A binder for this site on TsaE, a tRNA threonylcarbamoyladenosine biosynthesis protein from Cytophagia, faced a mixed chemical problem. Aliphatic and aromatic side chains lay among numerous carboxylates, across strands, loops and helices. Covering the nonpolar groups meant also accommodating acids that are costly to take out of water.

Target sequence, possibly a single domain of the protein: MVIEVNGLDELKAAAQKIIDFAGEEKIWVLNGSMGAGKTTLSKAICAELGVMDTVQSPTFSIVNEYLTWNDEVIYHFDFYRLEHPEEALAIGVEEYFDSENLCLIEWPQKIGNLLPEKHLAVDIKDLGDKLRELTLTHHGER

The starting design was an 84-residue minibinder: SNEARVAFLRRDVANQLAIVLRLRAMGLPWALDYLKSALEILEQIREKLKEFPEENEDARELIDYVNEVIEFVKEQIEELEAEQ

The two are predicted to dock like this:
């Protein structure tokens, strides 16, 4: 599925389309160059899912945990600062990925084979100005 | 629900402590930045717990535990800084 997003006004609708497309998939990866809007999109997704807390990039903490208004948990990862995949093992990412809670993952390539094969990919392409193209793909089985 | 929020915060504290223990057991020299981040998260949890009514016993008991975990993490940070 391909979604065009023109400016911040359209992020709410884009987030809802991603949620609908994901179905029951709990592992969501956000791909894009630095500044493409990964954290901005993560904020929009969390808002649509009912997160009440401030959503910020977890670049230093590696993982942030959010609670929604209906008591669901969301894990938000940013692996940008990882130098070796082994650092993700120290954080315990496998327990988070196996939790059945939504995992939003920025910079998934930093963790190599620790990324589950089955996941939703959201590829963000910067088309200039306020225009972004989102490509949604289910990876792995189903 | 205040009950669900306290349970969530209790799990968040447990997860932060588990990360700290794993990093210290592995003896990795880069652990210091992660321990400082864990400390900041624990301090934020303590502030969120203070927002609960004084009569919320679960929140008050969790504050006491979080204070102990904070002191433990501070000691680990000091140890790592002395080793650097």
């Amino acid at each position: 599925m391909v979604i065009e997003v023109n400016g911040l006004d359209e992020l709410k609708a884009a987030a809802q389309k991603i949620i609908d497309f994901a179905g029951e998939e709990k592992i969501w990866v956000l791909n894009g160059s630095m500044g493409a809007g990964k954290t901005t999109l993560s904020k929009a997704i969390c808002a649509e899912l009912g997160v009440m807390d401030t959503v910020q990039s977890p670049t230093f903490s590696i993982v942030n945990e959010y609670l929604t208004w209906n008591d669901e948990v969301i894990y938000h990862f940013d692996f940008y600062r990882l130098e070796h995949p082994e650092e993700a093992l120290a954080i315990g990412v496998e327990e988070y990925f196996d939790s059945e809670n939504l995992c939003l993952i920025e910079w998934p390539q930093k963790i190599g084979n620790l990324l589950p094969e089955k996941h939703l990919a959201v590829d963000i392409k910067d088309l200039g100005d306020k225009l972004r193209e989102l490509t949604l793909t289910h990876h792995g089985e189903r | 629900s205040n009950e669900a929020r306290v349970a969530f915060l209790r799990r968040d504290v447990a997860n932060q402590l588990a990360i700290v223990l794993r990093l210290r057991a592995m003896g990795l020299p880069w652990a210091l930045d992660y321990l400082k981040s864990a400390l900041e998260i624990l301090e934020q949890i303590r502030e969120k717990l203070k927002e609960f009514p004084e009569e919320n016993e679960d929140a008050r008991e969790l504050i006491d535990y979080v204070n102990e975990v904070i002191e433990f993490v501070k000691e680990q940070i000091e140890e790592l800084e002395a080793e650097q």

Nothing here was measured, and every structure and binding outcome came from computation. The starting design had no reliably predicted position on the target, and it served as the best design so far until a variant displaced it.

The first variant carried I41→Y in the binder's second helix, and its predicted binding was weaker. A branched aliphatic side chain became a larger aromatic one with a hydroxyl. Neither design docked convincingly, so no contact could account for the decline.

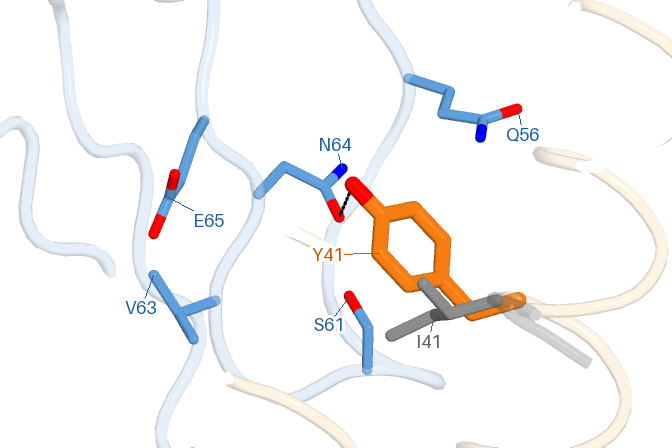
Binder replacement I41→Y near target Q56, S61, V63, N64 and E65, with the old binder laid onto the new pose, the old side chain in gray, the new one in orange and target residues in blue. The close-ups each come from a single predicted structure, whose polar contacts are dashed; a bond that most other predictions lack is treated as absent in the text.

N15→L, in the binder's first helix, was computed to be unfavorable. Leucine added nonpolar surface and removed an amide able to form hydrogen bonds, but the binder's placement remained too uncertain to say which mattered.

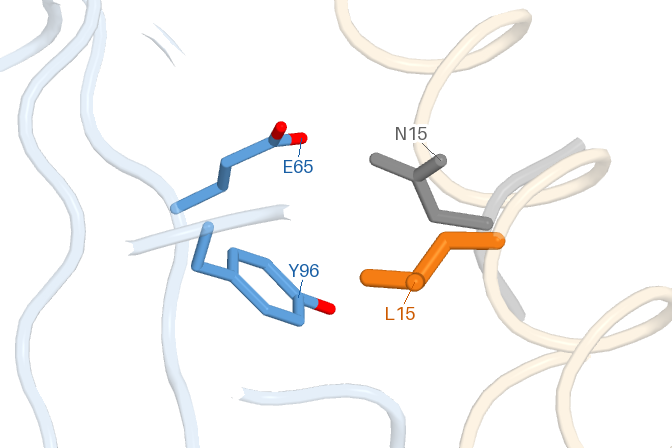
Binder replacement N15→L with target E65 and Y96.

With Y34→N in the second helix, the design was expected to be a weaker binder. Asparagine offers much less surface to bury than tyrosine and is a poor helix former. Either could have contributed, though there was no dependable interface to inspect.

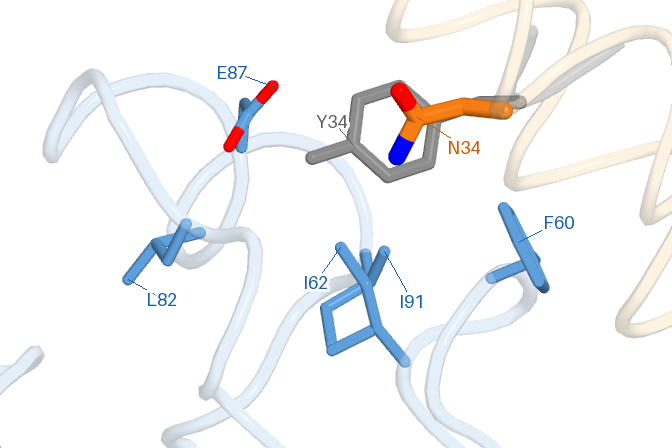
Binder replacement Y34→N among target F60, I62, L82, E87 and I91.

F8→M, in the first helix, left predicted binding about the same. This variant did settle into a credible pose, with the methionine lying against target V55, E65, L67 and V73. That largely nonpolar patch plausibly suited a flexible hydrophobic side chain, but without an overall gain the binder kept F8.

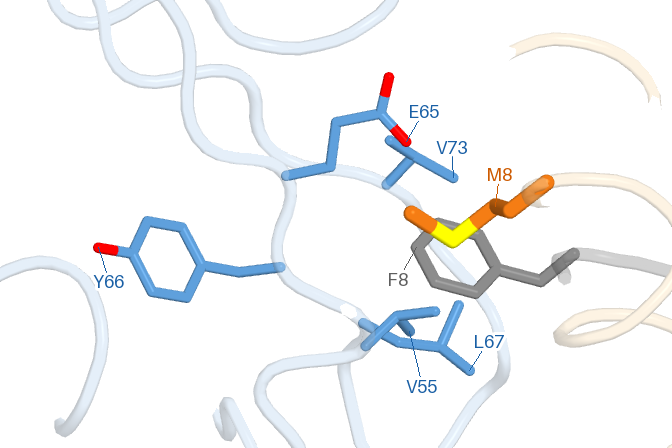
Binder replacement F8→M beside target V55, E65, Y66, L67 and V73.

Predicted binding was weaker after R5→E, a charge reversal near the start of the first helix. An extra carboxylate might be unwelcome at an acid-rich site, although the complex was too uncertain to reveal any particular repulsion.

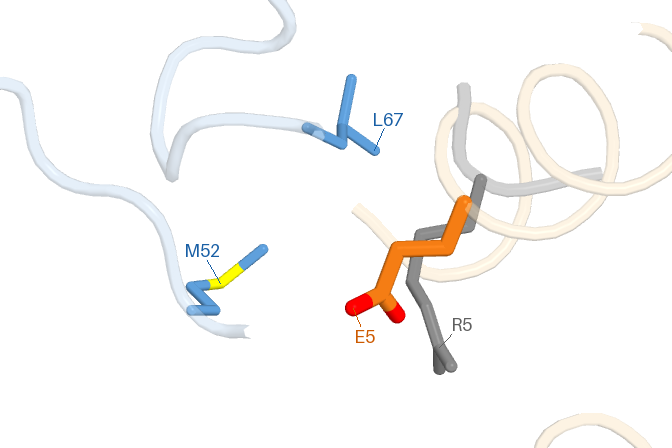
Binder replacement R5→E with target M52 and L67.

The next variant combined F8→Y and R22→Q, both in the first helix, and was computed to be unfavorable. One replacement added a hydroxyl to the ring and the other removed a positive charge. With no trustworthy pose, their effects could be neither located nor separated.

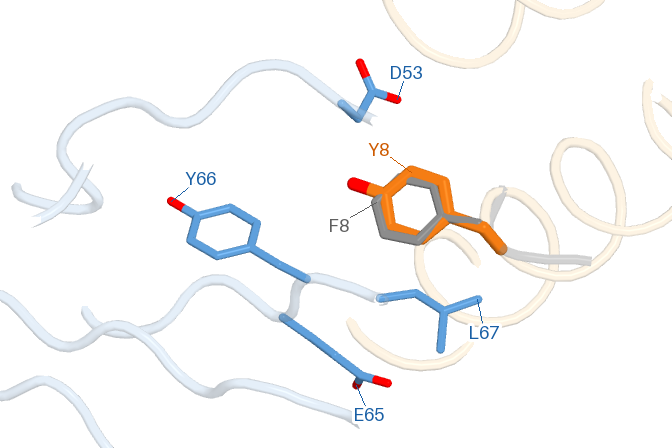
Binder replacement F8→Y near target D53, E65, Y66 and L67, with the old binder laid onto the new pose.

A4→E, at the beginning of the first helix, gave a design expected to be a weaker binder. A methyl group became a longer, acidic side chain. Size or charge could have been responsible, and the unsettled docking did not distinguish them.

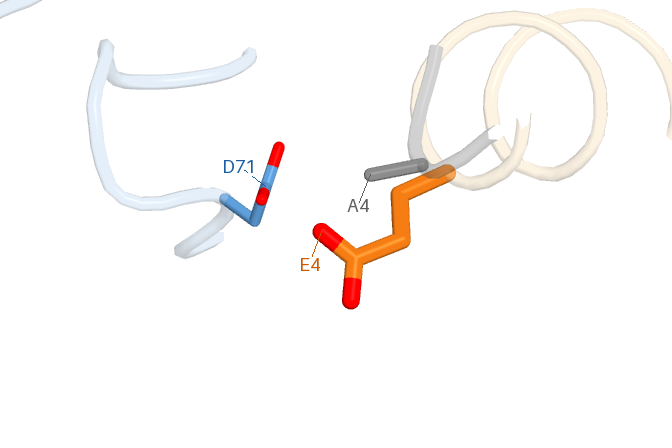
Binder replacement A4→E with target D71.

When R5→F and R22→E were made together in the first helix, predicted binding was weaker. The pair removed two positive charges and added a negative one, which may have suited the acidic surface poorly. No reliable contacts were available to support that inference.

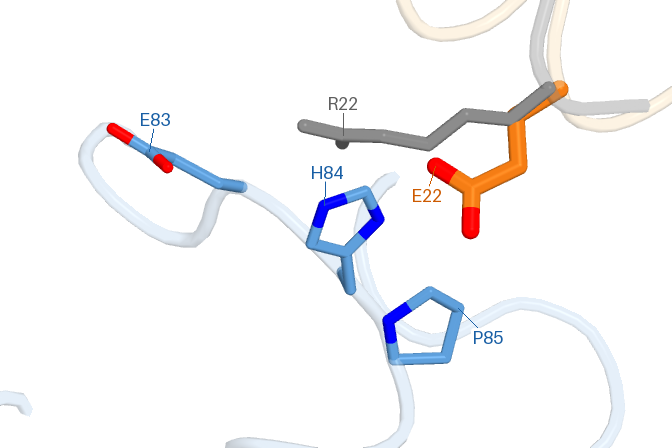
Binder replacement R22→E near target E83, H84 and P85, with the old binder laid onto the new pose.

A4→L was computed to be unfavorable, and the binder again lacked a well-defined position. Since both an acidic and a nonpolar replacement had done worse than alanine, charge alone could not explain the pattern. A preference for a small side chain was a tentative reading.

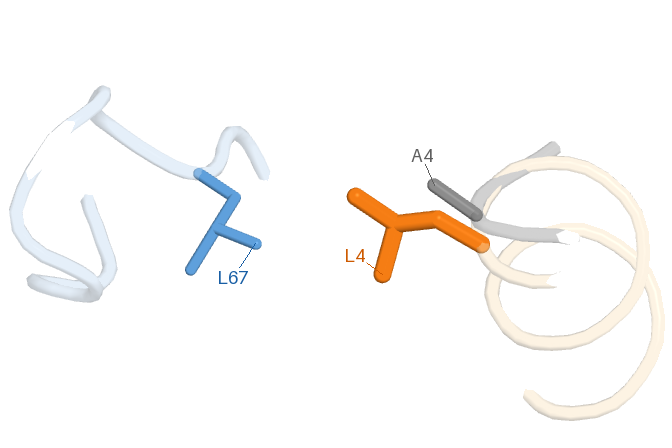
Binder replacement A4→L near target L67, with the old binder laid onto the new pose.

The variant with R22→M was expected to be a weaker binder. Methionine kept a long, flexible chain but lacked the charge and hydrogen-bond donors of arginine. The docking was too doubtful to explain the result, but this time the loss belonged to position 22 alone.

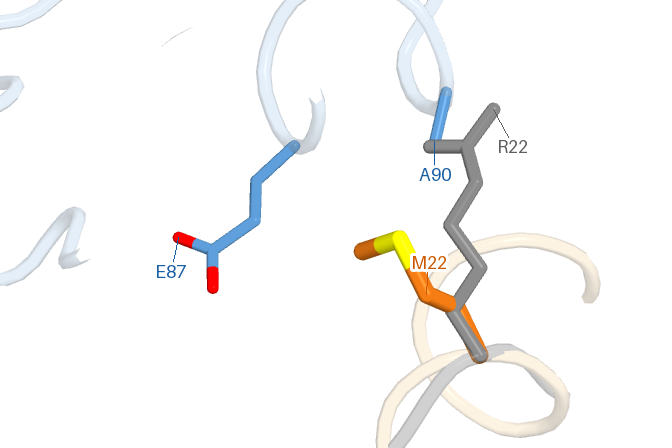
Binder replacement R22→M near target E87 and A90, with the old binder laid onto the new pose.

L9→W in the first helix came together with L28→I in the loop between the first two helices, and predicted binding was much stronger. The binder now adopted a well-defined pose, with its I28 resting against target E87, while its W9 had no consistent partner on the target. The branched isoleucine may have shaped the loop, or the tryptophan may have steadied the helix, but the contacts did not establish either. Both replacements were carried forward into the new best design so far.

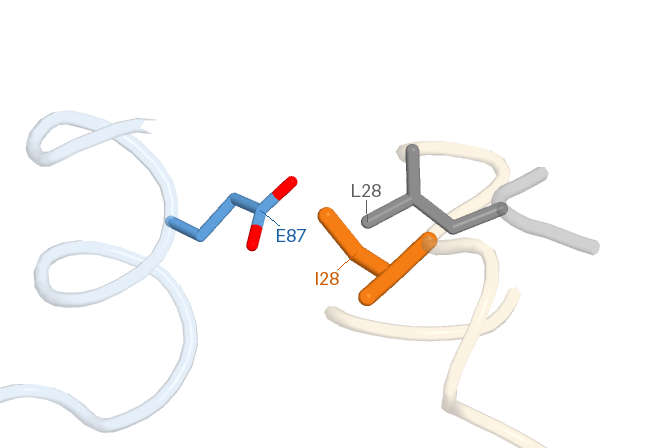
Binder replacement L28→I beside target E87.

On that background, D33→E and Y34→S in the second helix were computed to be strongly unfavorable. Binder D33 had lain against target F60 and formed a salt bridge with target R81, and binder Y34 had touched target S61. After the replacements, the pose could no longer be trusted. Glutamate preserved the charge but lengthened its reach, while serine gave up the ring. The earlier Y34→N result also pointed to a need for bulk at position 34, though it did not clear E33 of a share in this loss. D33 and Y34 stayed.

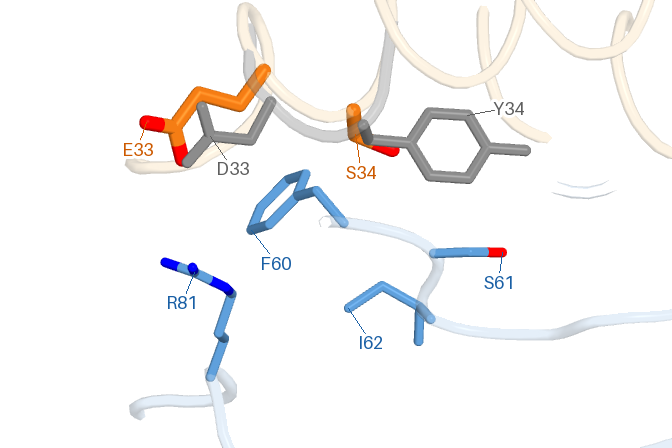
Binder replacements D33→E and Y34→S with target F60, S61, I62 and R81.

P29→S, in the connecting loop, produced a design expected to be a much stronger binder. Proline had simply leaned against target E83, whereas serine formed a hydrogen bond with it. A donor probably suited this acidic neighbor better, and removing the proline ring may also have let the binder reseat itself. Farther along the interface, binder R5 gained a salt bridge with target D53, and binder W9 came to rest on target D53 and V55. Binder Y34 and S37 both lost touch with target S61. This variant became the best design so far.

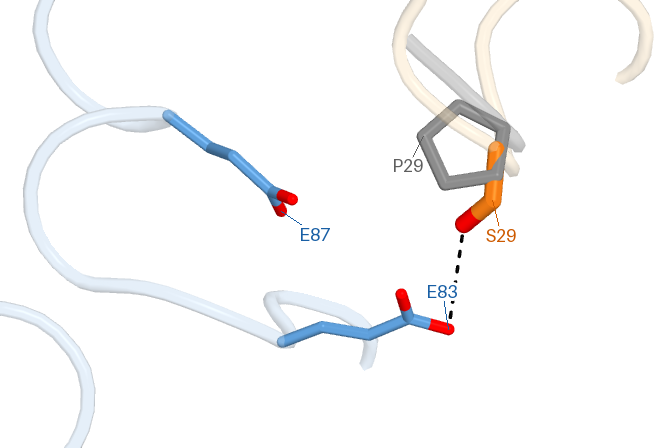
Binder replacement P29→S near target E83 and E87.

Predicted binding was stronger with D12→Y in the first helix. The binder's aspartate had pressed against target E65, bringing two negative charges close together. Tyrosine removed that pairing, spread across target V55, N64 and E65, and formed a hydrogen bond to the backbone of E65. The gain plausibly combined relief of repulsion with a ring that covered the surface and still offered a polar group. New packing also appeared between binder N15 and target Y96, binder Y34 and target I91, and binder I41 and target V55. Y12 joined the best design so far.

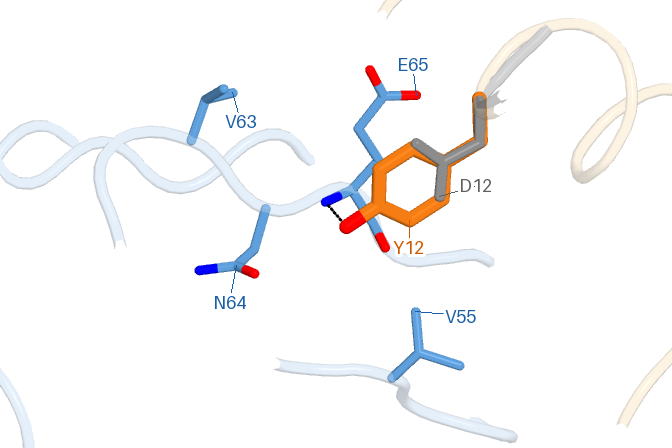
Binder replacement D12→Y with target V55, V63, N64 and E65.

Y12→I in the first helix, paired with K48→T in the second, was computed to be highly unfavorable. Isoleucine still touched target E65 but lacked the tyrosine's backbone hydrogen bond and its reach to V55 and N64. Binder K48 had packed against target D53 and V55 and made a salt bridge with D53, while the short, neutral threonine found no lasting partner. Binder N15 also left target Y96.

There were compensations: binder R11 reached target V73 and hydrogen-bonded to Y75, binder I45 met target V55, and binder E51 no longer sat close to the like charge of target D53. These evidently fell short, and the loss could not be divided between the two replacements. Neither was kept.

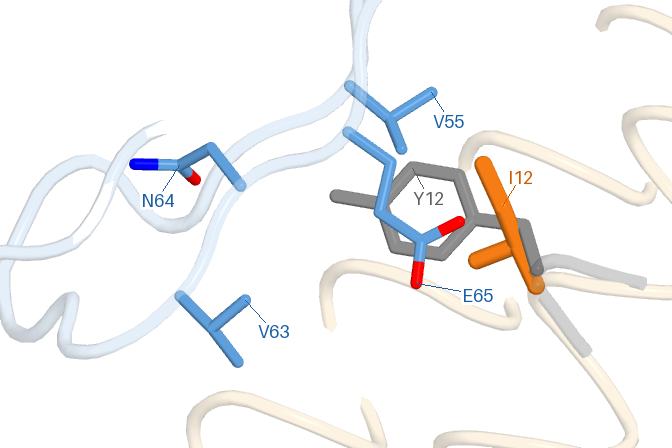
Binder replacement Y12→I with target V55, V63, N64 and E65.

With Y12→R and K48→R at the same two positions, predicted binding was far weaker. Binder R12 retained only the packing against target E65 and formed no salt bridge, despite the complementary charge. Binder R48 preserved the salt bridge to target D53 but lost the lysine's packing against D53 and V55. Binder R5 switched its salt bridge from target D53 to D71, and binder Y34 regained target S61, while binder W9 left target V55 and binder N15 left target Y96. Charge matching apparently could not substitute for close fit, although neither replacement was tested alone. Y12 and K48 remained.

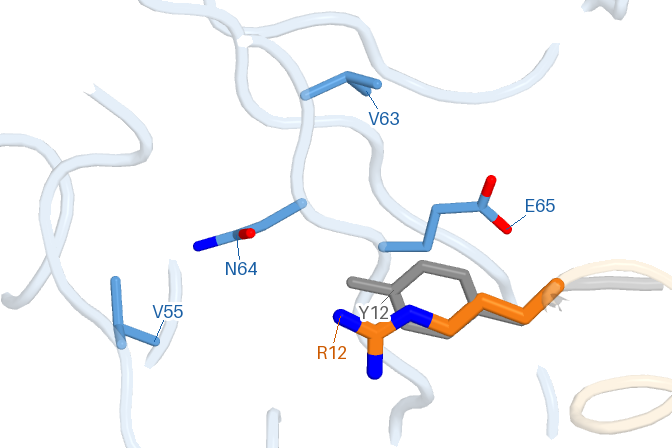
Binder replacement Y12→R with target V55, V63, N64 and E65.

E40→A, in the second helix, made little difference to predicted binding. The glutamate had hydrogen-bonded to target S57, whereas alanine only grazed target S57 and P58. Binder Y34 also lost its contact with target I91. The hydrogen bond may have been worth little against the cost of desolvating a carboxylate, and with no gain from alanine, E40 was retained.

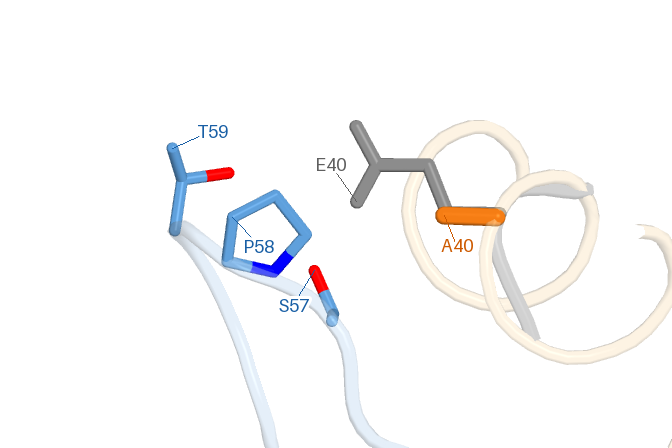
Binder replacement E40→A near target S57, P58 and T59.

The best design overall carried L9→W, D12→Y, L28→I and P29→S. It had a confidently modelled interface and was expected to be a much stronger binder than the starting design.

Final sequence: SNEARVAFWRRYVANQLAIVLRLRAMGISWALDYLKSALEILEQIREKLKEFPEENEDARELIDYVNEVIEFVKEQIEELEAEQ

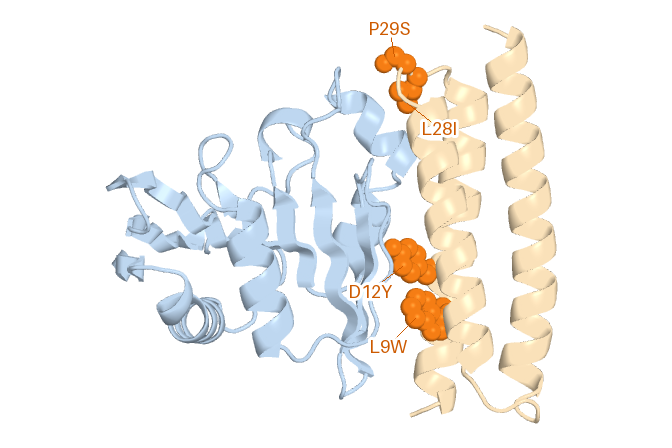
The whole final complex, with the target in pale blue, the binder in pale orange and side chains that differ from the start as orange spheres.

Taken together, the predictions favored aromatic cover over the target's nonpolar patches, with hydrogen-bond donors and positive charges facing the surrounding acids. Along the strands, binder F8 covered target E65, Y66, L67 and V73, and methionine was a comparable alternative in the starting background. Binder Y12 supplied both a ring and a backbone hydrogen bond at target E65. Target V55 gathered binder W9, Y12, I41, Q44 and K48 around it.

At the other end, binder W30 lay against target F60, I62, L82, E87 and I91, with binder Y34 sharing F60, I62 and I91. Binder I19, L23 and M26 added nonpolar cover over target A90 and I91, though they and W30 were never varied. Binder W9 and I28 were supported only as a pair.

Among polar positions, the predictions favored a small donor at binder position 29 for target E83. The modelled salt bridges joined binder R5 and K48 to target D53, binder R22 to target E95, and binder D33 to target R81. Binder N15 hydrogen-bonded to target E65, while the hydrogen bond from binder E40 appeared dispensable. Binder E51 remained near the like charge of target D53 and was never varied.

The predictions argued against an acid at binder position 12, and against changing Y12 and K48 together, even to arginines. With less structural support, they also disfavored removing the positive charge at binder positions 5 or 22, enlarging A4 or I41, making N15 nonpolar, or shrinking Y34 to a small polar side chain.